# Shaping a minibinder against a spider BED-type domain

The target is a BED-type domain-containing protein from the orb-weaver family Araneidae, possibly just one domain of it: MPRKCVFNALWLTRREYSAWIAVSDSKTKARCRLCIKDFDIGRMGESALKSHMAVLRHSMSIQPHHDTHNLRF

The starting design is a helical minibinder of 94 residues: QEEEEEEEEEELNELLLAMMRNLVRRMLRAYREYRKGGEEGKREFRRLHRRFREAVKVAREVSEKQPPSATRRLRRKVARYLRFVREIVRLMDQ

This is the structural model for those sequences.
């Protein structure tokens, strides 16, 4: 059974990650503070962080811009 | 470089606002389902509301790490979202 990657506390100090990464209750997960969700790092480790941020940046580039004035009851 | 840091901060702020806007839209949709007699809408609203409160906490922490001039738009939109969500909560408690 392959060993799983665990959360690296140094990620909390790395400039690429420190603004959005947080510790999860599980050592094989990390928390994204932008998504407000945990995600698995056990399979890919740090590569999972890089993949997650790439997805977030891509979703920003394709979303139509809508301001709060479009919110109605 | 300083220009790269400013660009990264602006991107982070806009990503956070986009995520918060999506949560607010989904909360409003859940509220509308509740109004139509769908009790599952109330449960869904409560789940989204917890995530929204966490997002507000993140926005405050992000604002503390940037100059006030760089977070004016973030702070204004977050305050507007908070007022909107607070009103939905008030209506659901009636």
């Amino acid at each position: 059974m392959p060993r799983k990657c665990v959360f690296n506390a140094l990620w909390l100090t790395r400039r690429e990650y420190s603004a959005w990464i947080a510790v999860s209750d599980s050592k094989t997960k990390a928390r994204c503070r932008l998504c407000i969700k945990d995600f698995d790092i056990g399979r890919m480790g740090e590569s999972a962080l890089k993949s997650h941020m790439a997805v977030l940046r891509h979703s920003m580039s394709i979303q139509p811009h809508h301001d709060t004035h479009n919110l109605r009851f | 470089q300083e220009e790269e840091e400013e660009e990264e901060e602006e991107e982070l702020n806009e990503l956070l606002l986009a995520m918060m806007r999506n949560l607010v839209r989904r909360m409003l949709r859940a509220y509308r389902e509740y109004r139509k007699g769908g009790e599952e809408g109330k449960r869904e609203f409560r789940r989204l509301h917890r995530r929204f409160r966490e997002a507000v906490k993140v926005a405050r922490e992000v604002s503390e790490k940037q100059p006030p001039s760089a977070t004016r738009r973030l702070r204004r939109k977050v305050a507007r979202y908070l007022r909107f969500v607070r009103e939905i909560v008030r209506l659901m408690d009636q």

The site combines a target helix bearing Met53, Leu56, Arg57 and Met60 with a strand at Ile36 and loops that include Arg15, Arg33, Leu34, Leu71 and Phe73. The binder's first helix runs from the target's Arg15 past Leu34 to Phe73, its second lies by Arg33 and Ile36, and its third meets Leu71 and Phe73.

Nothing here has been tested at the bench: all structures and effects on binding are computed. Each step is made on the best design so far and compared with it, and only improvements carry forward.

## 1. Does Ile88Asp do anything to binding at all?

Not really; the prediction is neutral, and isoleucine stays. In the binder's third helix, Ile88 packs against the target's Phe73. Aspartate makes no lasting contact, and the binder's Phe84 also loses touch with that ring. A carboxylate is a poor partner for an aromatic face, so this particular packing seems dispensable.

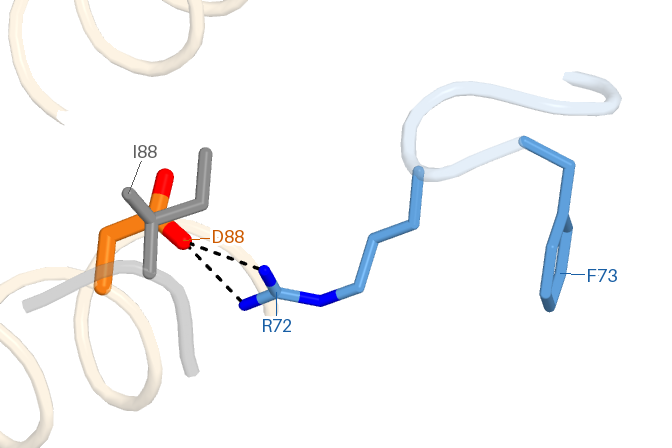
Ile88Asp near the target's Arg72 and Phe73, with the old side chain gray, the new one orange and target residues blue. Here and below, any dashes link polar atoms that lie close in one sampled model; some don't hold up in repeat predictions, and the text doesn't count them.

## 2. How does Leu15Phe look for binding?

Promising: predicted binding improves, and this becomes the best design so far. Leu15, in the binder's first helix, touches the target's Leu34 and Met60. Phenylalanine keeps Leu34 and reaches Met53, Leu56 and Arg57, probably because its larger ring covers this mostly oily patch better. The binder's Met19 also gains the target's Leu56, and its Arg51 a hydrogen bond to the Leu34 backbone, while its Glu11 gives up a salt bridge to Arg57.

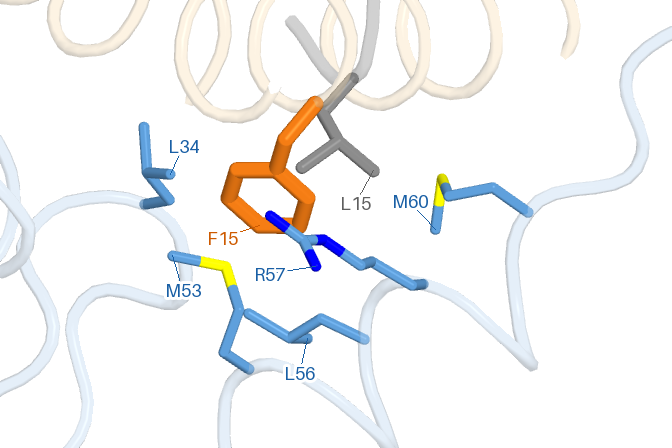
Leu15Phe with the target's Leu34, Met53, Leu56, Arg57 and Met60.

## 3. Does Glu11Ile weaken the interaction between the binder and the target?

Yes, the modelled interaction weakens, so glutamate stays. The binder's Glu11, in the first helix, now only grazes the target's Arg57, and with isoleucine the complex cannot be placed reliably. So faint a contact hardly explains the loss. A branched, oily side chain may simply be ill suited to this polar stretch of helix.

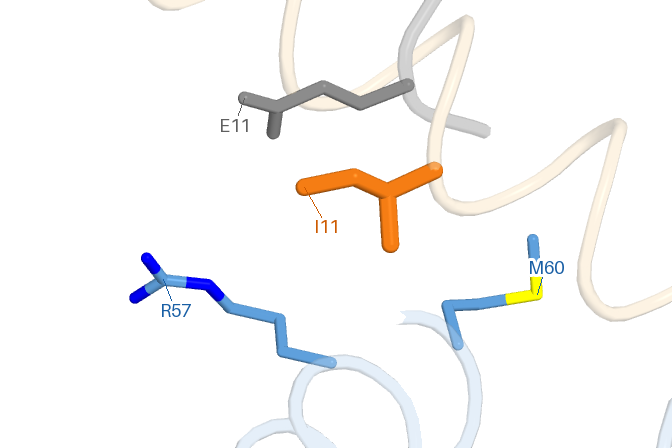
Glu11Ile near the target's Arg57 and Met60.

## 4. Does Glu9Lys/Phe15Tyr/Phe84Met do anything to binding at all?

Yes, it is predicted to weaken it greatly, and the set is dropped. Beforehand, the binder's Glu9 brushes the target's Arg15, Phe15 sits on the patch around Leu34, and Phe84 rests on Leu71 and Phe73. Afterward no dependable arrangement emerges. Lysine near an arginine or a hydroxyl in an oily patch could each be costly, but the three substitutions cannot be separated.

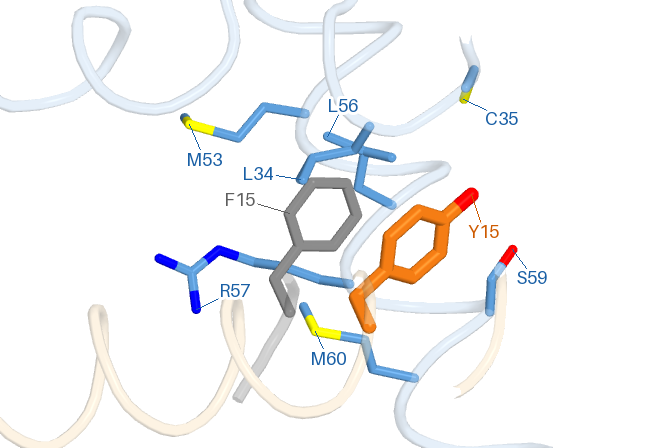
Phe15Tyr amid the target's Leu34, Met53, Leu56, Arg57 and Met60.

## 5. How does Glu11Lys look for binding?

Unremarkable, with predicted binding about the same, so it is not kept. The binder trades a glancing touch on the target's Arg57 for no steady contact. Since reversing the charge is tolerated while isoleucine is not, position 11 seems to prefer a flexible polar side chain of either sign.

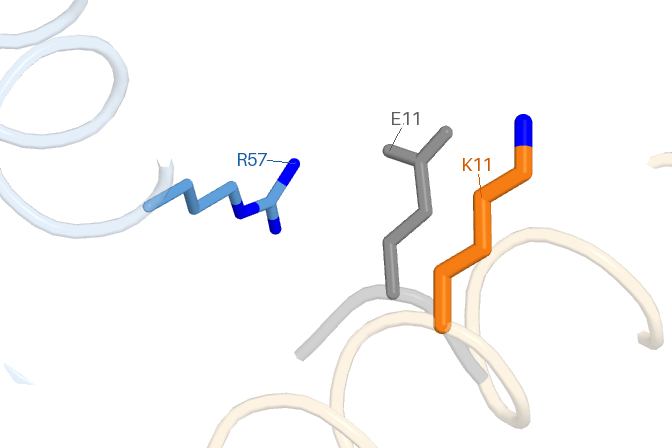
Glu11Lys beside the target's Arg57.

## 6. Does Glu87Tyr weaken the interaction?

No, the computed interaction is essentially unaffected, and glutamate remains. Glu87, in the binder's third helix, lies against the target's Phe73, but tyrosine finds no stable partner. The binder's Phe84 and Ile88 lose contacts with Leu71 and Phe73 respectively, and its Arg32 loses a hydrogen bond to the target's Arg72 backbone. This end of the interface appears to tolerate some loosening.

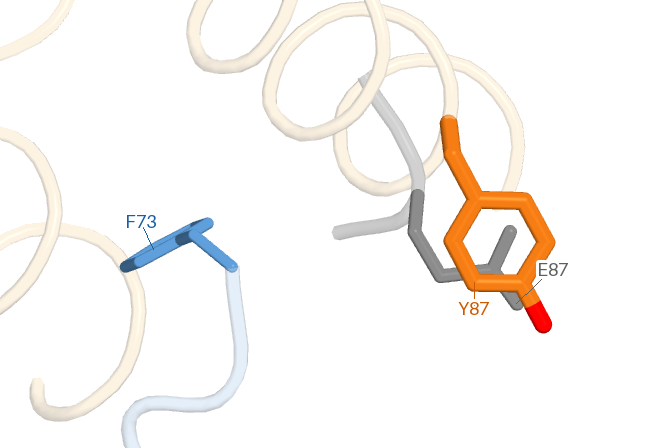
Glu87Tyr beside the target's Phe73.

## 7. Does Val24Ile/Arg51Asn do anything to binding at all?

Yes, it weakens predicted binding, and the pair is set aside. The binder's Val24 packs on the target's Leu71, a contact isoleucine fails to hold. In the second helix, Arg51 bonds to the target's Leu34 backbone and leans on Ile36, whereas the shorter asparagine only skims Ile36. New contacts with the target's Trp20 and Arg57 apparently do not compensate, and either substitution could be responsible.

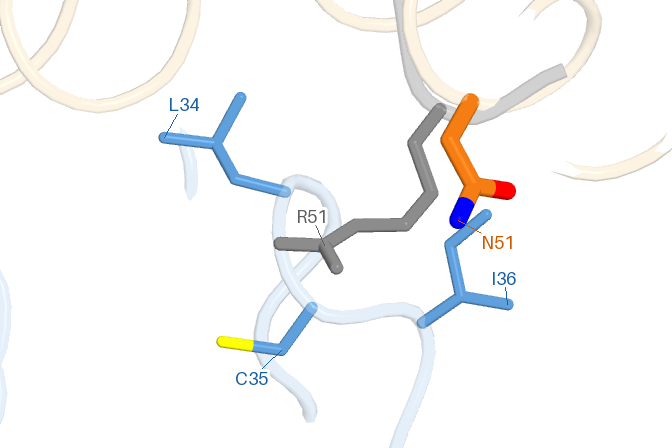
Arg51Asn with the target's Leu34, Cys35 and Ile36.

## 8. How does Glu61Tyr look for binding?

Very poor; predicted binding deteriorates sharply, so glutamate stays. Glu61, in the binder's second helix, forms a salt bridge with the target's Arg33. With tyrosine, the binder has no trustworthy placement on the target. The lost charge pair is a plausible cause, though the bulk of the ring may matter too.

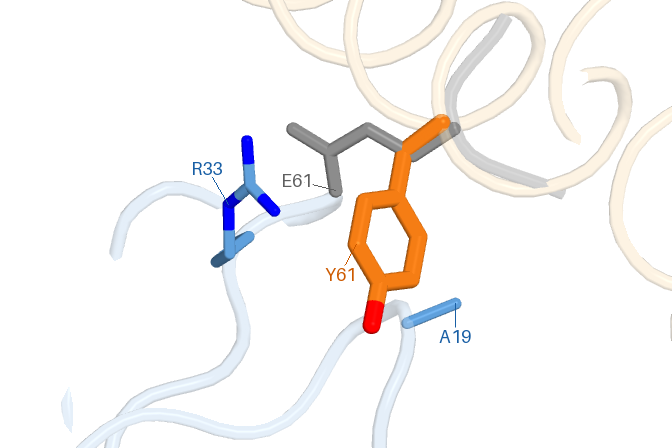
Glu61Tyr near the target's Ala19 and Arg33.

## 9. Does Ala18Val/Arg32Ile/Arg50Trp weaken the interaction?

Yes, severely in the model, and none is kept. The binder's Ala18 starts against the target's Met60, Arg32 bonds to the Arg72 backbone, and Arg50 rests on Ile36. The altered complex is too uncertain to read. Isoleucine cannot make a side-chain hydrogen bond, and the other two substitutions add bulk, but no single cause can be picked out.

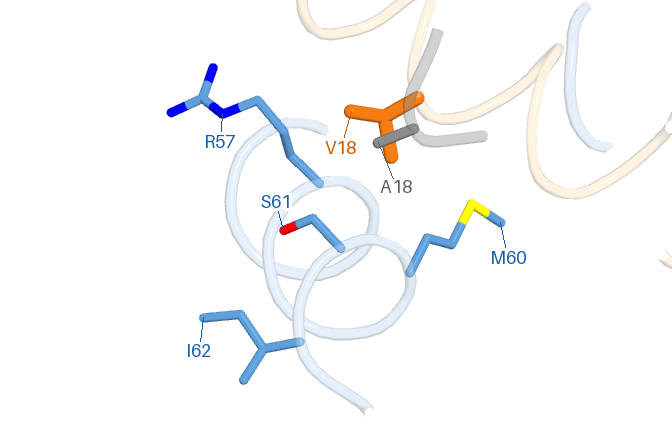
Ala18Val near the target's Arg57, Met60, Ser61 and Ile62.

## 10. Does Leu91Arg do anything to binding at all?

Yes, it is expected to strengthen it, giving a new best design so far. Late in the binder's third helix, leucine and arginine both pack on the target's Phe73. Arginine can lay its chain and flat charged tip along an aromatic ring while staying partly in water, which may suit this spot. The binder's Tyr31 also reaches Phe73, and its Arg21 meets the target's Asp67.

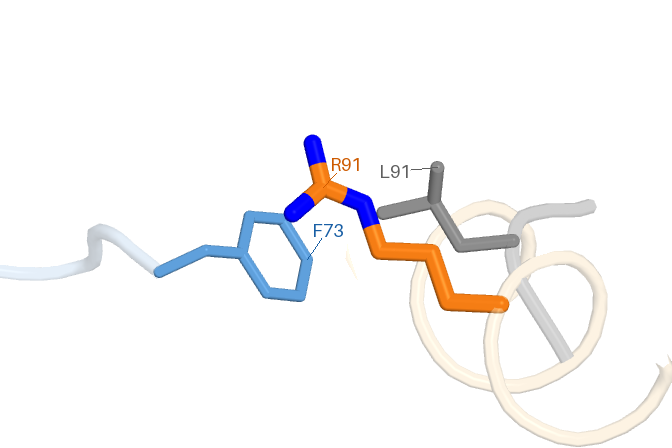
Leu91Arg against the target's Phe73.

## 11. How does Arg51Asn look for binding on its own?

Poor; modelled binding deteriorates, and arginine stays. Asparagine still touches the target's Ile36 but loses the hydrogen bond to the Leu34 backbone, probably for lack of reach. The binder's Phe15 also shifts from the target's Met60 to Trp20, and its Glu8 comes close to the like-charged target Glu16. This substitution could therefore be enough to explain step 7.

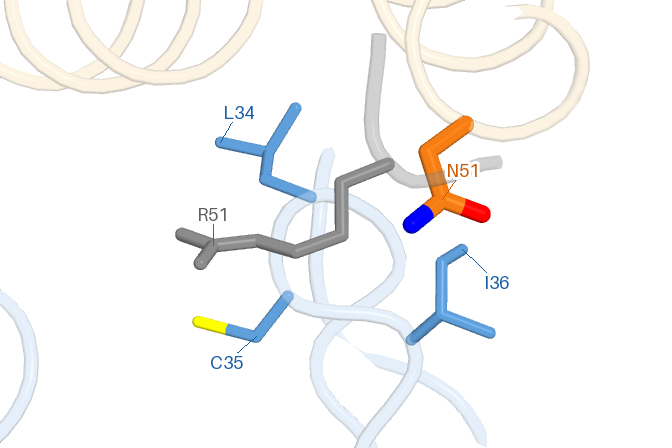
Arg51Asn beside the target's Leu34, Cys35 and Ile36.

## 12. Does Met19Thr/Leu28Val/Phe84Tyr weaken the interaction?

Yes, the predicted interaction is weaker, so the set is discarded. The binder's Thr19 packs on the target's Leu34 and Met60, where methionine only skimmed Leu56 and Met60. Tyr84 keeps its hold on Leu71 and Phe73 and adds hydrogen bonds to the Leu71 and Arg72 backbone. However, the shorter Val28 leaves Phe73, and the binder's Phe15 and Tyr81 lose Met60 and Leu71 respectively. Whichever substitution is responsible, extra hydrogen bonds do not guarantee a gain.

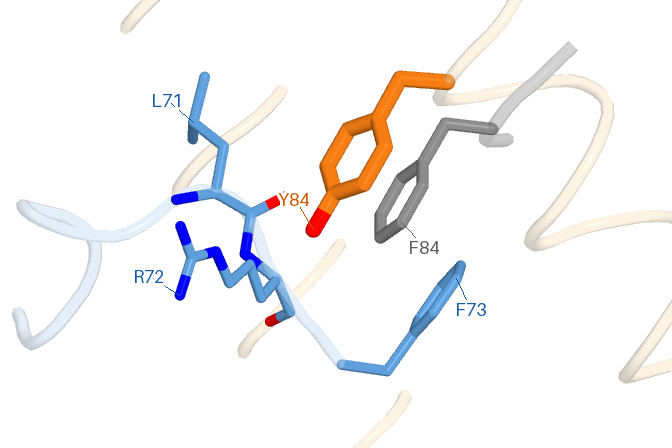
Phe84Tyr with the target's Leu71, Arg72 and Phe73.

## 13. Does Val24Ala/Ala55Ser/Met92Phe do anything to binding at all?

Yes, computed binding strengthens, and all three carry forward. The binder's Ala24 packs on the target's Leu71 as valine did, position 55 still just grazes Leu34, and position 92 has no steady target contact either way. The binder's Arg21, Tyr31 and Arg32 actually lose contacts. The interface does not explain this gain, and no one substitution can take the credit.

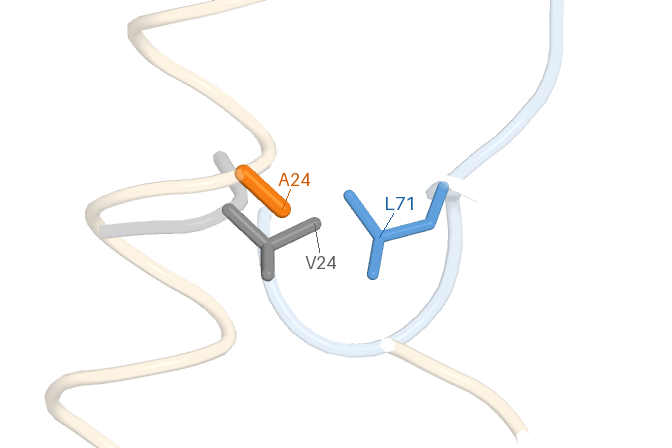
Val24Ala beside the target's Leu71.

## 14. How does Ala18Lys look for binding?

Unremarkable: the prediction hardly moves, and alanine stays. In the binder's first helix, alanine now lightly touches the target's Met60, while lysine packs against it. The position evidently has room for a long, flexible side chain, but the added contact brings no clear benefit.

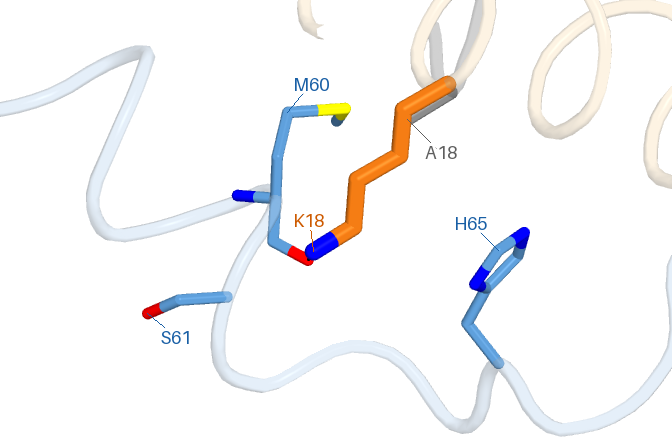
Ala18Lys near the target's Met60, Ser61 and His65.

## 15. Does Glu54Gln weaken the interaction?

No, the modelled interaction is much the same, and glutamate is retained. Glu54, in the binder's second helix, packs on the target's Arg33 and Ile36 and forms a salt bridge with Arg33. Glutamine, similar in shape but neutral, keeps only the packing. The charge seems optional here, perhaps because the binder's Glu61 also pairs with Arg33.

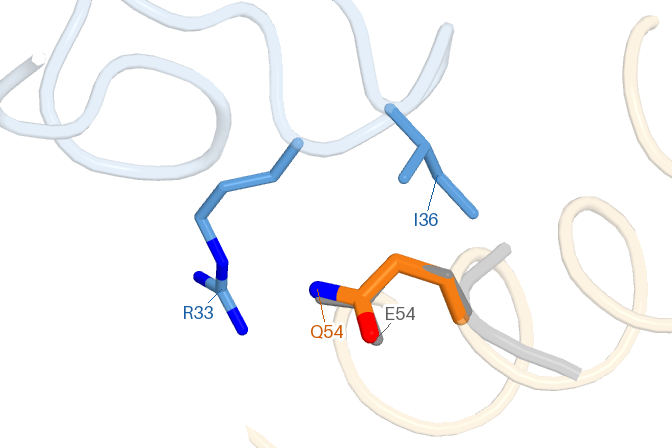
Glu54Gln with the target's Arg33 and Ile36.

## 16. Does Asn22Asp/Arg32Gln/Glu61Leu do anything to binding at all?

Yes, it weakens it in the prediction, and the set is dropped. The binder's Asn22 packs on the target's Met60 and hydrogen-bonds to Gln63, while aspartate scarcely reaches either. Gln32 loses arginine's faint touch on Arg72 and Phe73. Leu61 exchanges the Arg33 salt bridge for packing on the target's Ala19. The result fits step 8 in favoring glutamate at 61, though the other substitutions may contribute.

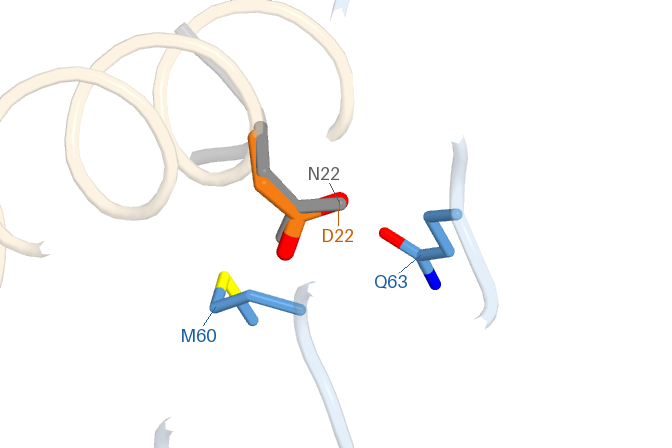
Asn22Asp near the target's Met60 and Gln63.

## 17. How does Glu9Asp/Phe84Ile look for binding?

Promising: predicted binding improves, and the pair joins the best design so far. The binder's Glu9 has no steady partner, whereas Asp9 forms a salt bridge with the target's Arg15. Ile84 touches only Leu71, where phenylalanine also covered Arg72 and Phe73. Meanwhile the binder's Leu28 gains Leu71, Tyr31 regains Phe73, and Arg32 bonds to the Arg72 backbone again, although contacts with the target's Asp67 and Thr68 disappear. The new charge pair, the repacking or both may account for the gain.

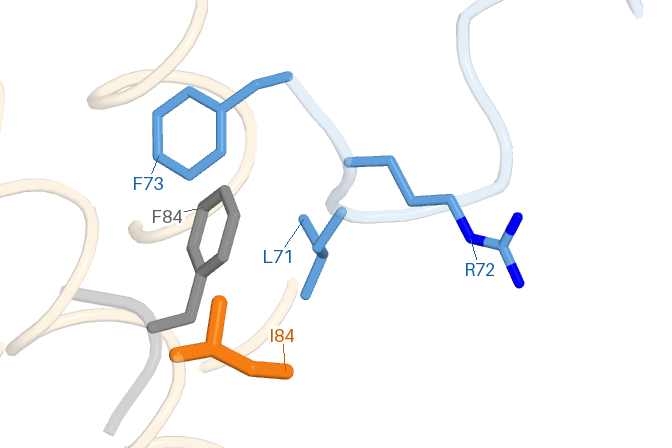
Phe84Ile with the target's Leu71, Arg72 and Phe73.

## 18. Does Arg25Pro weaken the interaction?

Yes, it is predicted to, so arginine stays. Arg25, in the binder's first helix, hydrogen-bonds to the target's Gln63 and packs on Leu71. Proline touches His66 instead, and the binder's Ala24 and Tyr81 also lose Leu71. Proline lacks a backbone NH and may distort the helix, which a new bond from the binder's Arg80 to the target's His69 apparently cannot offset.

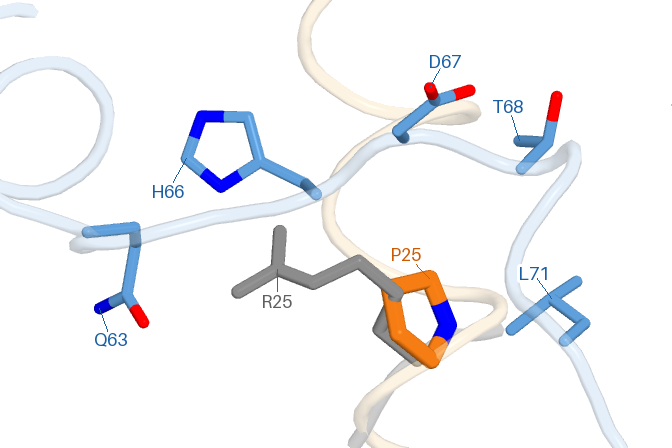
Arg25Pro near the target's Gln63, His66, Asp67, Thr68 and Leu71.

## 19. Does Glu7Arg/Leu12Met do anything to binding at all?

Not really; the computed effect is neutral, and neither is kept. Early in the binder's first helix, position 7 makes no lasting target contact with either charge. Leu12 packs on the target's Ala19, while methionine just brushes Trp20. Both positions seem fairly forgiving, at least when changed together.

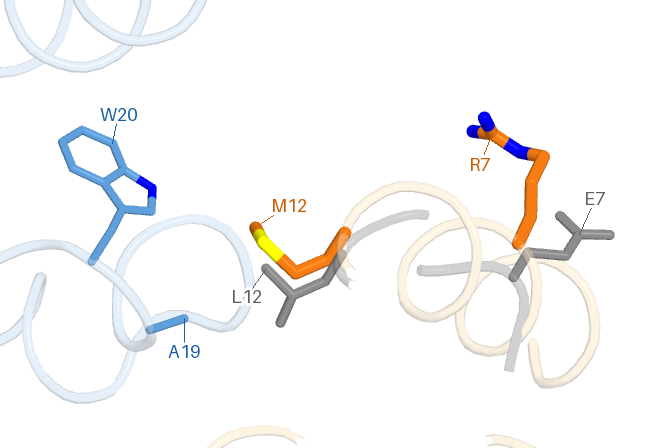
Leu12Met and Glu7Arg near the target's Ala19 and Trp20.

## What does this target want from a binder?

The best design overall comes from step 17: QEEEEEEEDEELNEFLLAMMRNLARRMLRAYREYRKGGEEGKREFRRLHRRFRESVKVAREVSEKQPPSATRRLRRKVARYLRIVREIVRRFDQ

It carries Glu9Asp/Leu15Phe/Val24Ala/Ala55Ser/Phe84Ile/Leu91Arg/Met92Phe. It is predicted to bind far better than the starting design, with a confidently modelled interface.

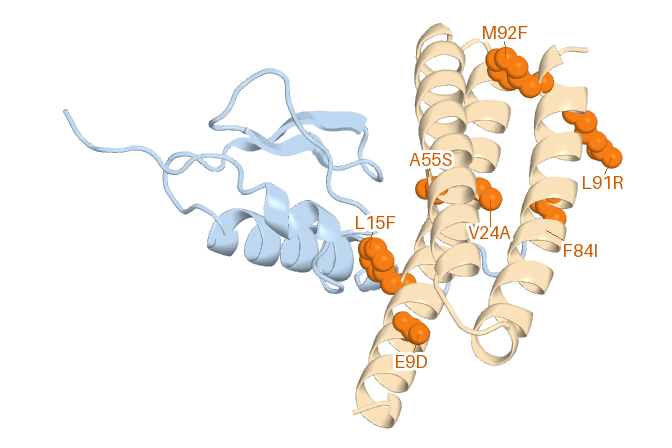
The whole final complex, with the target pale blue, the binder pale orange and side chains that differ from the start as orange spheres.

The predictions favor phenylalanine at binder position 15, spread over the target's Leu34, Met53, Leu56, Arg57 and Met60, with the binder's Leu16 and Met19 packing alongside. They favor arginine at 91 against the target's Phe73, arginine at 51 to reach the Leu34 backbone, and glutamate at 61 to pair with Arg33. Arginine at 25, touching the target's Gln63 and Leu71, fares better than proline. Each of these preferences rests on a single substitution.

Asp9 facing the target's Arg15, and the modest nonpolar Ala24 and Ile84 on its Leu71, are favored only as parts of combinations, as are Ser55 and Phe92. Binder positions 18, 54, 87 and 88 each accept a substitution with little predicted effect.

The predictions argue against proline at binder position 25, a shortened side chain at 51, a bulky neutral ring at 61, and isoleucine at 11, where either glutamate or lysine serves.